# Nanobody mutations against the streptococcal trehalose PTS IIABC protein

A histidine set among hydrophobic side chains marks this site on the target, the IIABC components of the trehalose PTS system from Streptococcus. The binder is a 116-residue nanobody. All structures and binding outcomes here are computational estimates, and none has been measured.

Target sequence: MNHEPVELTSVEIISPLTGQVKELSQATDPIFASGVMGQGLVIEPSQGELTSPVNGTVTVLFPTKHAIGIVSDEGVELLIHIGMDTVGLDGKGFESLVVQGDHVTVGQQLIRFDMDVIKAAGLVTETPVIITNQDAYTATIPGTYPTTIQAGASLMVATRI

Starting binder: QVQLVESGGGLVQPRGSLRLSCAASGFVSNILVMSWYRQAPGKEREMVSTINLRRPATNYSDSVKGRFTISRDNAKNTVYLHMNSLKPEDTAVYYCNAYSFAPSPWGQGTQVTVSS

Co-folded model of the target and the binder:
């Protein structure tokens, strides 16, 4: 009996930020660097605009607007966390352009953030972009680091396991 | 705000065992990951173990891997650190912390002392 190979579903994850890309293992917070949250990358933004990396649904919008969870139409679960310890700003410097439950499309503006407010508070702006359902998808990530990326460029590919 | 209370520390002999508990209250539905840290006298606080509350994922520092096990009881909003084969170098104040979209300040911790 002939069986064709199972074709894997792949989802292109588009960069939600313009900035420098670093390996996730280089994140300053071990919660991200250890991979316990999932696989991904860190982006050090040069601009305070976050756009959607996928066509999908906003599943979590943190009340302080510093982090957002999105599930792609294909089922990839993403967490984007703007800066480190930025929950402590109580939403100062963050403006959401979407609400939880919204369907969003690639490149759609999600959050504006004021990098000067974050830096004036003594906080870093490094931003993990994490696939959180690593039991269902694995990331293919380019091996060249550090590199600069523009919002809208291909960041990584999630492939169904 | 999330409030975390550590307990279960004590004095134990080398090669002994302890179970630490971290009970969470407040906005507990917003917690994604919980971690154990420790701080020995004169040293910086270091991560010991981390558990994802939504996926079957854990992490351990190299110094405790194979000896410590982190586990969770989501119904009780509690995370445990099962510490086996304890060594004097495990002596520290142990703290838990939560990654959540509500603030999670450090608690007082629980003292573990391993002495012969």
């Amino acid at each position: 009996m002939n069986h064709e190979p199972v074709e894997l579903t792949s989802v292109e994850i588009i960069s939600p930020l313009t900035g420098q890309v670093k390996e996730l293992s280089q994140a300053t917070d071990p919660i991200f660097a250890s991979g316990v949250m999932g696989q991904g990358l860190v982006i050090e933004p040069s601009q305070g605009e976050l756009t959607s990396p996928v066509n999908g649904t906003v599943t979590v919008l943190f009340p302080t607007k510093h982090a957002i969870g999105i599930v792609s139409d294909e089922g990839v679960e993403l967490l984007i966390h703007i800066g480190m310890d930025t929950v402590g700003l109580d939403g100062k410097g963050f403006e959401s352009l979407v609400v939880q439950g919204d369907h969003v499309t690639v490149g759609q503006q999600l959050i504006r953030f004021d990098m000067d407010v974050i830096k004036a508070a003594g906080l870093v702006t490094e931003t993990p972009v994490i696939i959180t359902n690593q039991d269902a998808y694995t990331a293919t990530i380019p091996g060249t680091y550090p590199t600069t990326i523009q919002a809208g460029a291909s960041l990584m590919v999630a492939t169904r396991i | 705000q999330v409030q975390l209370v550590e307990s279960g520390g004590g004095l134990v002999q080398p090669r002994g065992s302890l179970r630490l508990s971290c009970a969470a209250s407040g906005f507990v539905s917003n917690i994604l990951v919980m971690s154990w840290y420790r701080q020995a006298p004169g040293k910086e606080r270091e991560m010991v173990s981390t558990i994802n509350l939504r996926r079957p994922a854990t992490n351990y520092s190299d110094s405790v891997k194979g000896r410590f096990t982190i586990s969770r009881d989501n119904a009780k909003n509690t995370v445990y650190l099962h510490m086996n084969s304890l060594k004097p170098e495990d002596t520290a104040v142990y703290y838990c912390n939560a990654y959540s979209f509500a603030p999670s300040p450090w608690g007082q911790g629980t003292q573990v002392t391993v002495s012969s």

Numbering runs sequentially along each chain and follows no antibody scheme. At the start, binder Y99 in CDR3 hydrogen-bonds to that histidine, target H81, and lies against target I31, F32 and M37. In CDR2, binder N52 hydrogen-bonds to the backbone of target V36, and binder R55 forms salt bridges with target E77 and D135. Each variant is compared with the parent sequence, meaning the best design so far.

## S35L, R55S and A102W

With S35L, R55S and A102W, predicted binding deteriorates relative to the parent sequence. Binder L35 in CDR1 and W102 in CDR3 gain packing against target I31 and P63, respectively. Serine at binder position 55 trades the salt bridges for a hydrogen bond to target Q134. That exchange may outweigh the added packing, although the effects cannot be separated.

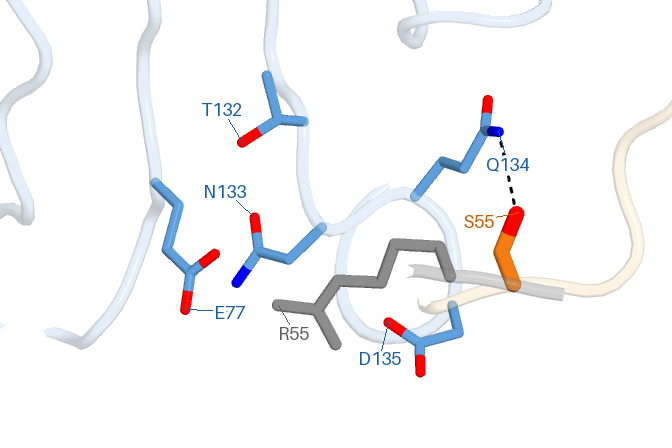
R55S near target E77, Q134 and D135, with the old side chain gray, the new one orange and target residues blue. Here and below, any dashes link polar atoms that lie close in one sampled model; some don't hold up in repeat predictions, and the text doesn't count them.

## V33Y, N52F and N59Y

The V33Y, N52F and N59Y changes are predicted to hurt binding badly. In the parent sequence, V33 in CDR1 meets target I31 and M37, N52 bonds to target V36, and N59 in CDR2 rests on target S34. The variant yields no reliable bound structure, so crowding by the new aromatic rings is only a possibility.

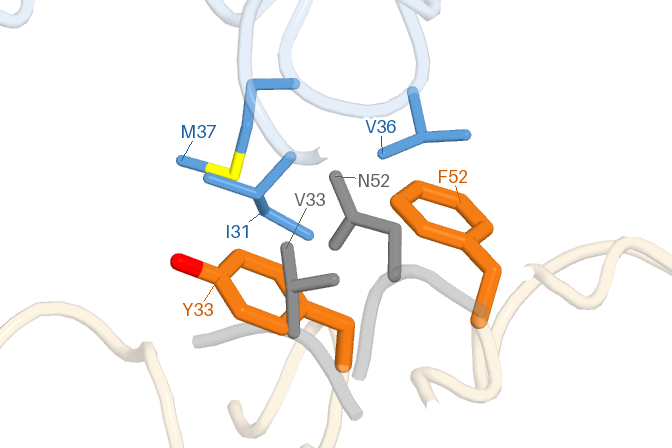
V33Y and N52F beside target I31, V36 and M37.

## F101L

After F101L, the binder is expected to roughly match the parent sequence in affinity. This CDR3 leucine keeps the contact with target F62 and also reaches target V60, suggesting that the hydrophobic patch does not require an aromatic partner. The parent sequence stays as it is.

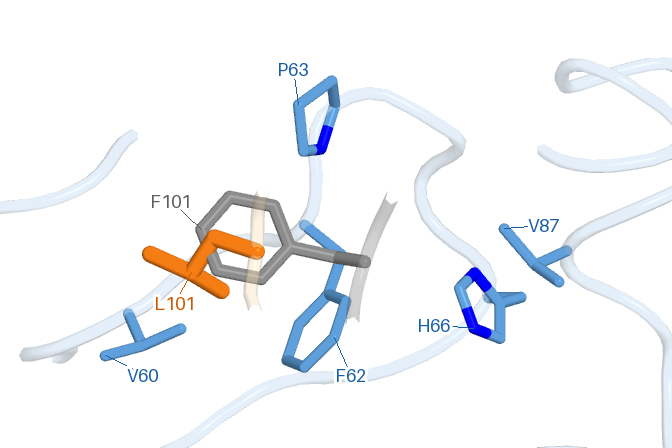
F101L with target V60, F62 and P63.

## L32F, S35R and T58K

With L32F, S35R and T58K, affinity for the target is expected to decrease sharply. In CDR1, binder F32 and R35 make fuller contact with target M37 and I31, respectively, while position 58 in CDR2 still only grazes target V36. Placing a charged arginine against an isoleucine may be costly, but no variant tests that alone.

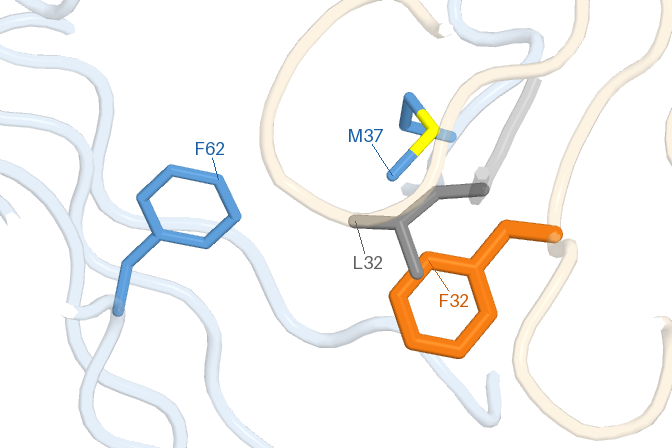
Binder L32F near target M37 and F62.

## I51Y, R55S and F101L

For I51Y, R55S and F101L, modelled binding deteriorates severely, and the binder cannot be placed with confidence. F101L is neutral alone, so suspicion falls on CDR2. There, serine cannot supply the charge of binder R55, and a bulky tyrosine replaces binder I51, which hardly meets target V36.

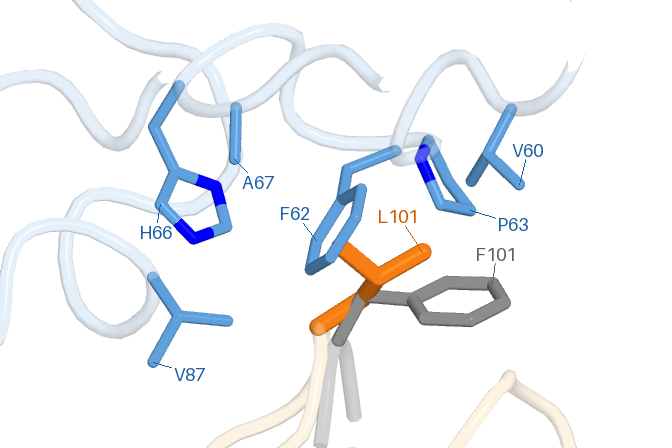
F101L, with the variant laid onto the earlier design's pose, near target V60, F62 and P63.

## Y99L

The Y99L change greatly hurts predicted binding. Leucine still lies against target I31, F32 and M37, but the tyrosine's hydrogen bond to target H81 disappears with nothing in its place. Hydrophobic character alone seems insufficient here, perhaps because a smaller, branched side chain cannot span the site as a ring does.

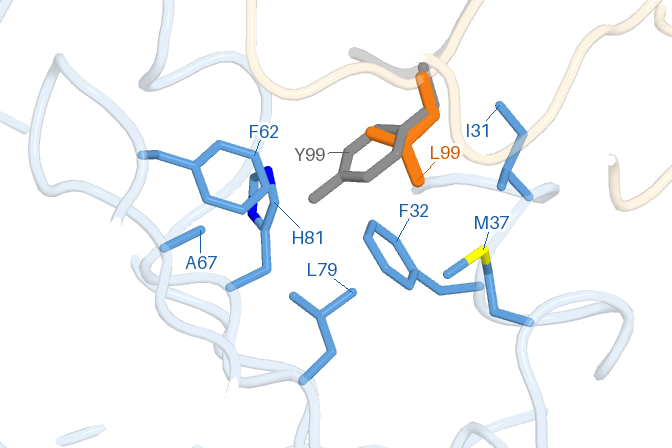
Y99L among target I31, F32, M37 and H81.

## Y99F, F101L and A102L

After Y99F, F101L and A102L, the binder shows a predicted gain in affinity and becomes the parent sequence. Binder F99 keeps the tyrosine's hydrophobic contacts and rests against target H81, so the hydrogen bond appears dispensable when the ring remains.

Binder L101 covers target V60 and F62, while its neighbour L102 only brushes target P63. Binder P103 gains packing with target V87, and binder V33 loses it with target I31. The gain belongs to the combination, and all three mutations carry forward.

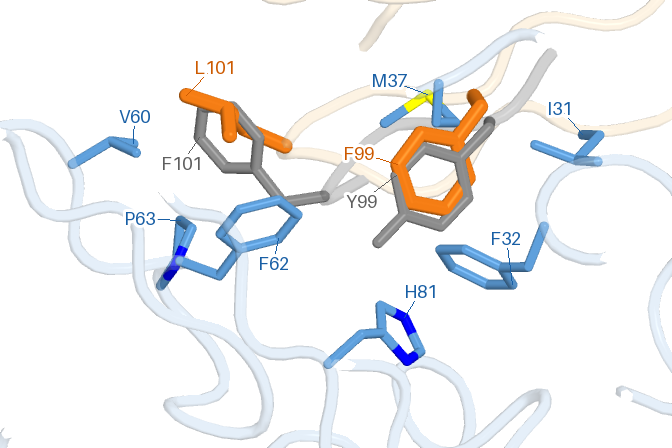
Y99F and F101L with target I31, F32, M37, V60, F62 and H81.

## P103G

With P103G, affinity is expected to increase, and the mutation joins the parent sequence. Glycine gives up most of the proline's contact with target V87, but binder L102 now settles against target P63. Binder V33 and framework Y37 also gain contacts with target V36 and P30, respectively.

Meanwhile, binder R54 loses a salt bridge with target E77, and binder F99 loses its packing with target M37. A more flexible CDR3 may let the interface settle in a way that repays these losses.

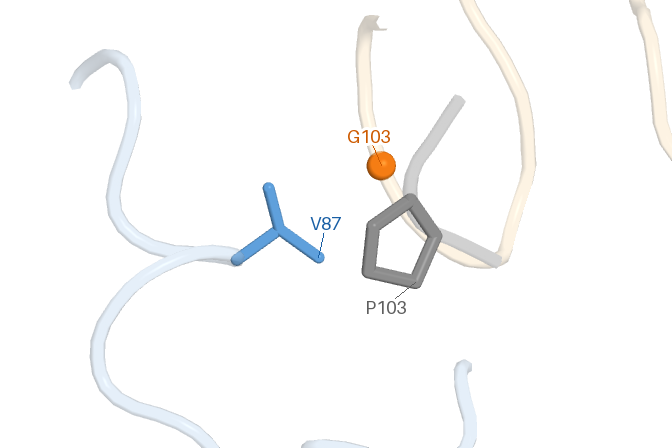
P103G beside target V87.

## L32N

For L32N, computed binding deteriorates steeply relative to the parent sequence. Binder L32 only skims target M37 and F62, and asparagine retains just the light touch on M37. Binder L102 also loses its packing with target P63. These modest changes hardly explain so large an effect; the leucine may help support the binding loops.

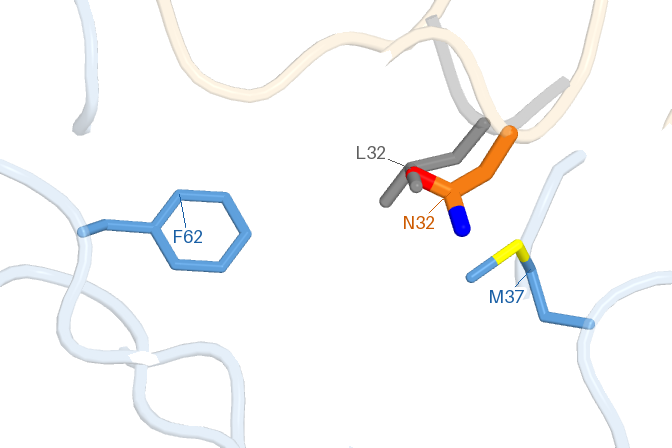
Binder L32N near target M37 and F62.

## V28T, V33A and S104N

The V28T, V33A and S104N changes help predicted binding, and all enter the parent sequence. Binder position 28 in CDR1 has no stable target contact before or after. Where binder V33 presses against target I31, V36 and M37, alanine only grazes I31 and M37. Binder N104 in CDR3 lightly touches target V87.

Binder F99 regains target M37, and binder N59 adds target V36. The smaller alanine may make room for these contacts, though its contribution is not isolated.

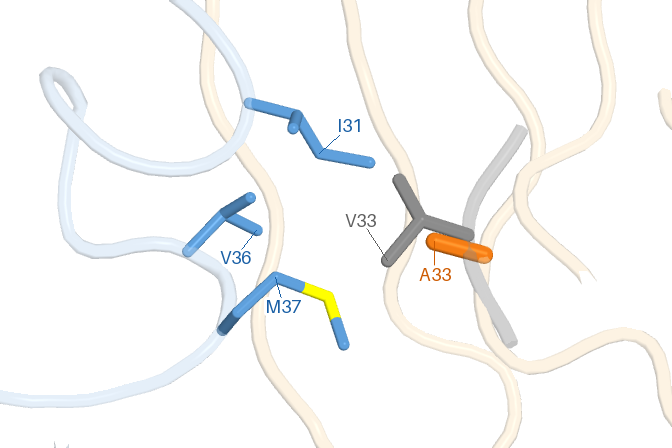
V33A facing target I31, V36 and M37.

## R55S, N59T and S100I

After R55S, N59T and S100I, the binder shows a large predicted loss in affinity. Binder S55 again exchanges the salt bridges for a hydrogen bond to target Q134. Binder T59 preserves contact with target S34 and V36, and binder I100 in CDR3, like the serine, scarcely reaches target F62. Extra packing elsewhere against target I31 and M37 does not rescue the variant. Either the lost charge or altered CDR3 geometry could contribute.

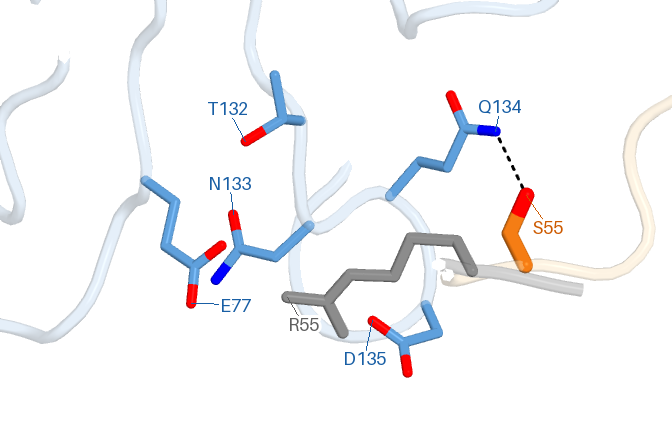
R55S with target E77, N133, Q134 and D135.

## L32G, L53V and R55Y

With L32G, L53V and R55Y, affinity is predicted to decrease. Binder Y55 lies against target N133 and D135 without salt bridges, while binder R54 pairs with target E77. Binder G32 loses the light contact with target F62, and position 53 in CDR2 has no lasting target contact either way. Given the L32N result, removing the leucine at position 32 is a plausible cause.

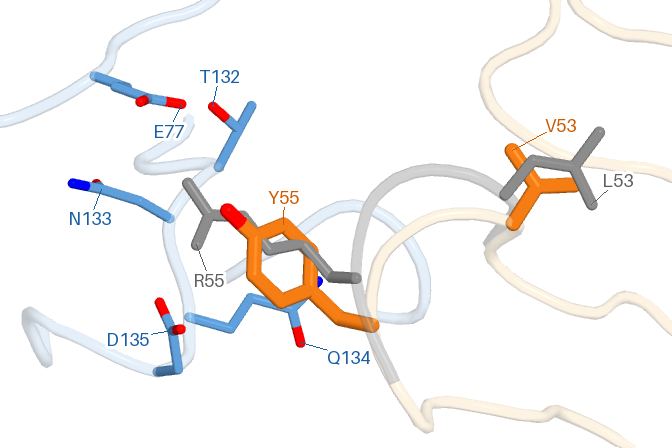
R55Y and L53V with target E77, N133 and D135.

## N52S, F99L and L101N

For N52S, F99L and L101N, predicted binding deteriorates drastically, and no dependable complex emerges. The mutations shorten the side chain that bonds to target V36, remove the ring beside target H81, and offer a polar amide to target V60 and F62. Any could matter, and the result agrees with the earlier leucine at binder position 99.

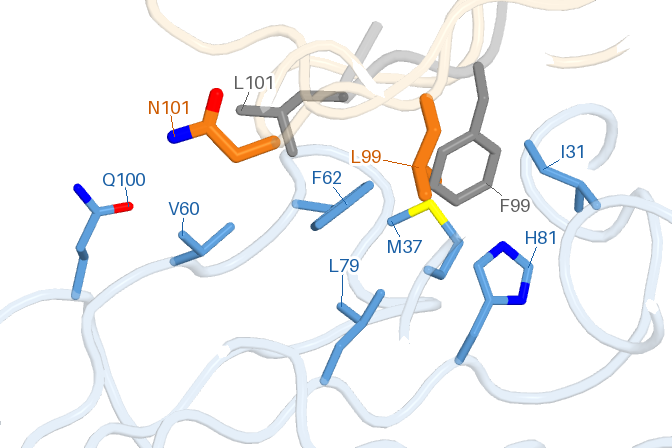
F99L and L101N near target I31, M37, V60, F62 and H81.

## N52D, S100N and G103Q

The N52D, S100N and G103Q changes hurt modelled binding severely and leave the bound arrangement uncertain. Aspartate lacks the amide donor of binder N52, which may spoil the bond to the backbone of target V36. Binder S100 and G103 only brush target F62 and V87, respectively, so replacing them might act through loop shape.

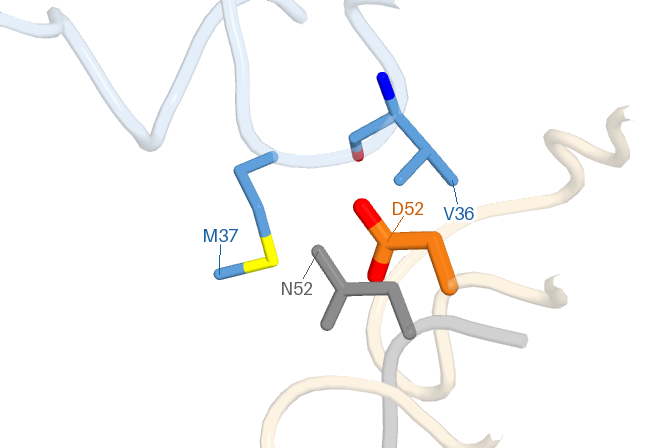
N52D beside target V36 and M37.

## L32I, R55Y and L101V

After L32I, R55Y and L101V, predicted affinity is about level with the parent sequence, which is retained. Binder I32 rests against target M37, and binder V101 keeps target V60 and F62. Binder Y55 loses the salt bridges but hydrogen-bonds to target E77 and lies along target T132, N133 and D135. In this combination, a long polar aromatic side chain apparently can stand in for arginine.

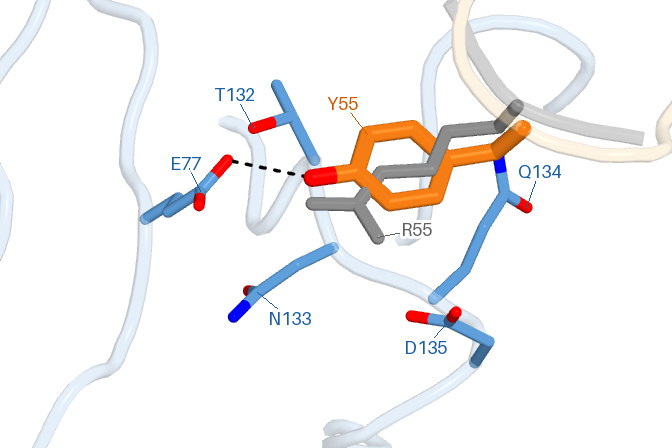
R55Y among target E77, T132, N133 and D135.

## F99N

With F99N, affinity is expected to decrease. Phenylalanine contacts target I31, F32, M37 and H81, whereas asparagine keeps only I31. A short, polar side chain probably leaves this largely hydrophobic site underfilled.

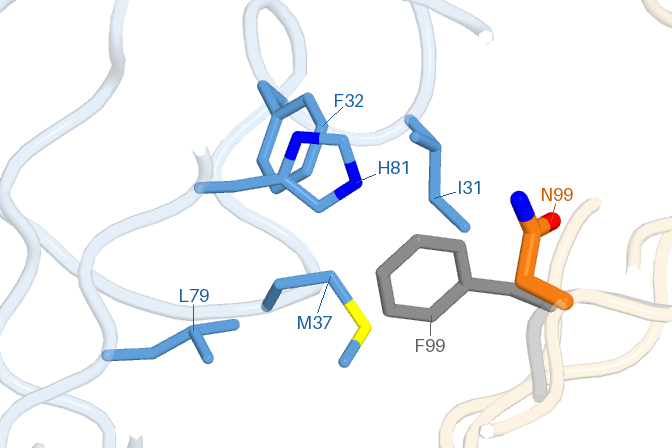
F99N with target I31, F32, M37 and H81.

## T58F

For T58F, computed binding persists essentially unchanged, and the mutation is not carried forward. Both side chains make only glancing contact with target V36, so the added ring seems to find no useful surface.

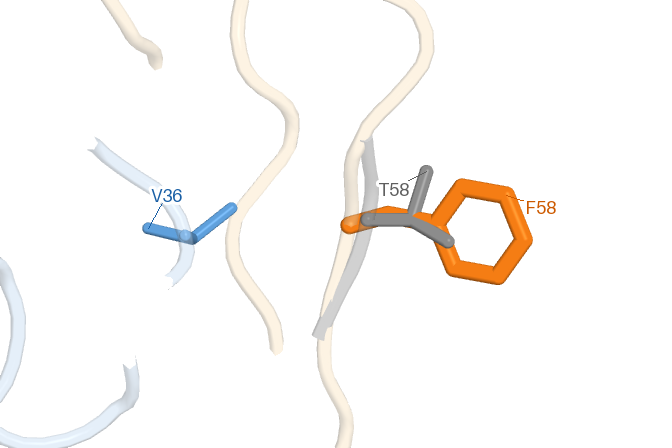
T58F near target V36.

## S100N

The S100N change is predicted to hurt binding. Serine and asparagine both just skim target F62, so the contacts do not explain the loss. The small serine may better suit the shape of CDR3.

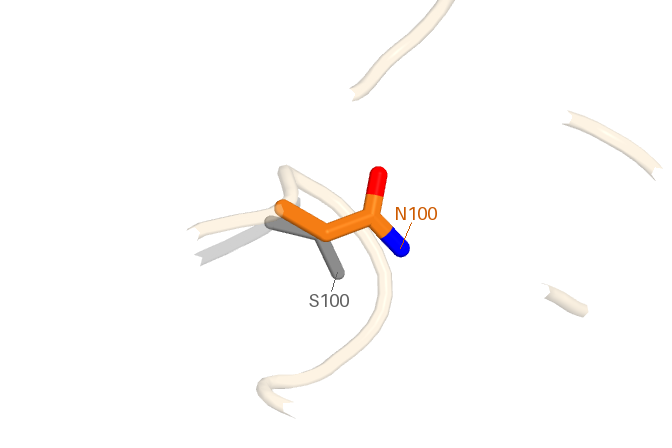
Binder S100N, with no target residue close enough to be drawn.

## The resulting design and what the target favors

The best design carries V28T, V33A, Y99F, F101L, A102L, P103G and S104N. Its predicted binding is far better than that of the starting binder, and its interface is modelled with confidence.

Final binder: QVQLVESGGGLVQPRGSLRLSCAASGFTSNILAMSWYRQAPGKEREMVSTINLRRPATNYSDSVKGRFTISRDNAKNTVYLHMNSLKPEDTAVYYCNAFSLLGNPWGQGTQVTVSS

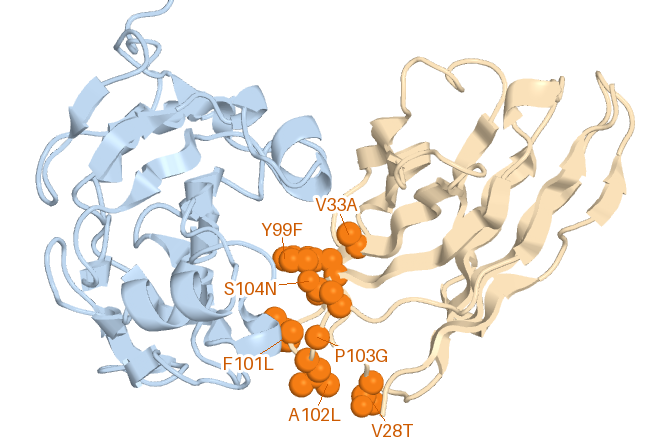
The whole final complex, with the target pale blue, the binder pale orange and side chains that differ from the start as orange spheres.

The predictions favor an aromatic ring at binder position 99, spanning target I31, F32, M37 and H81, with no need for a hydroxyl. Binder position 101 suits a hydrophobic side chain against target V60 and F62. Leucine serves, phenylalanine is comparable, and valine is tolerated in combination. Framework M47 of the binder adds hydrophobic cover over target P30 and I31.

In CDR2, the favored arrangement keeps N52 bonded to the backbone of target V36, with binder T50 and N59 packed nearby. Every replacement of N52 fares poorly, though always alongside other mutations. Binder position 55 suits a long side chain that engages target E77 and D135, either arginine or, in one combination, tyrosine.

Around these contacts, the predictions favor an aliphatic residue at binder position 32, serine at 100 and glycine at 103, with alanine at 33 supported as part of a group. They argue against leucine or asparagine at 99 and asparagine at 32 or 100. With less certainty, because these appear only in combinations, they also argue against serine at 55 and bulkier residues at 33, 35 and 51.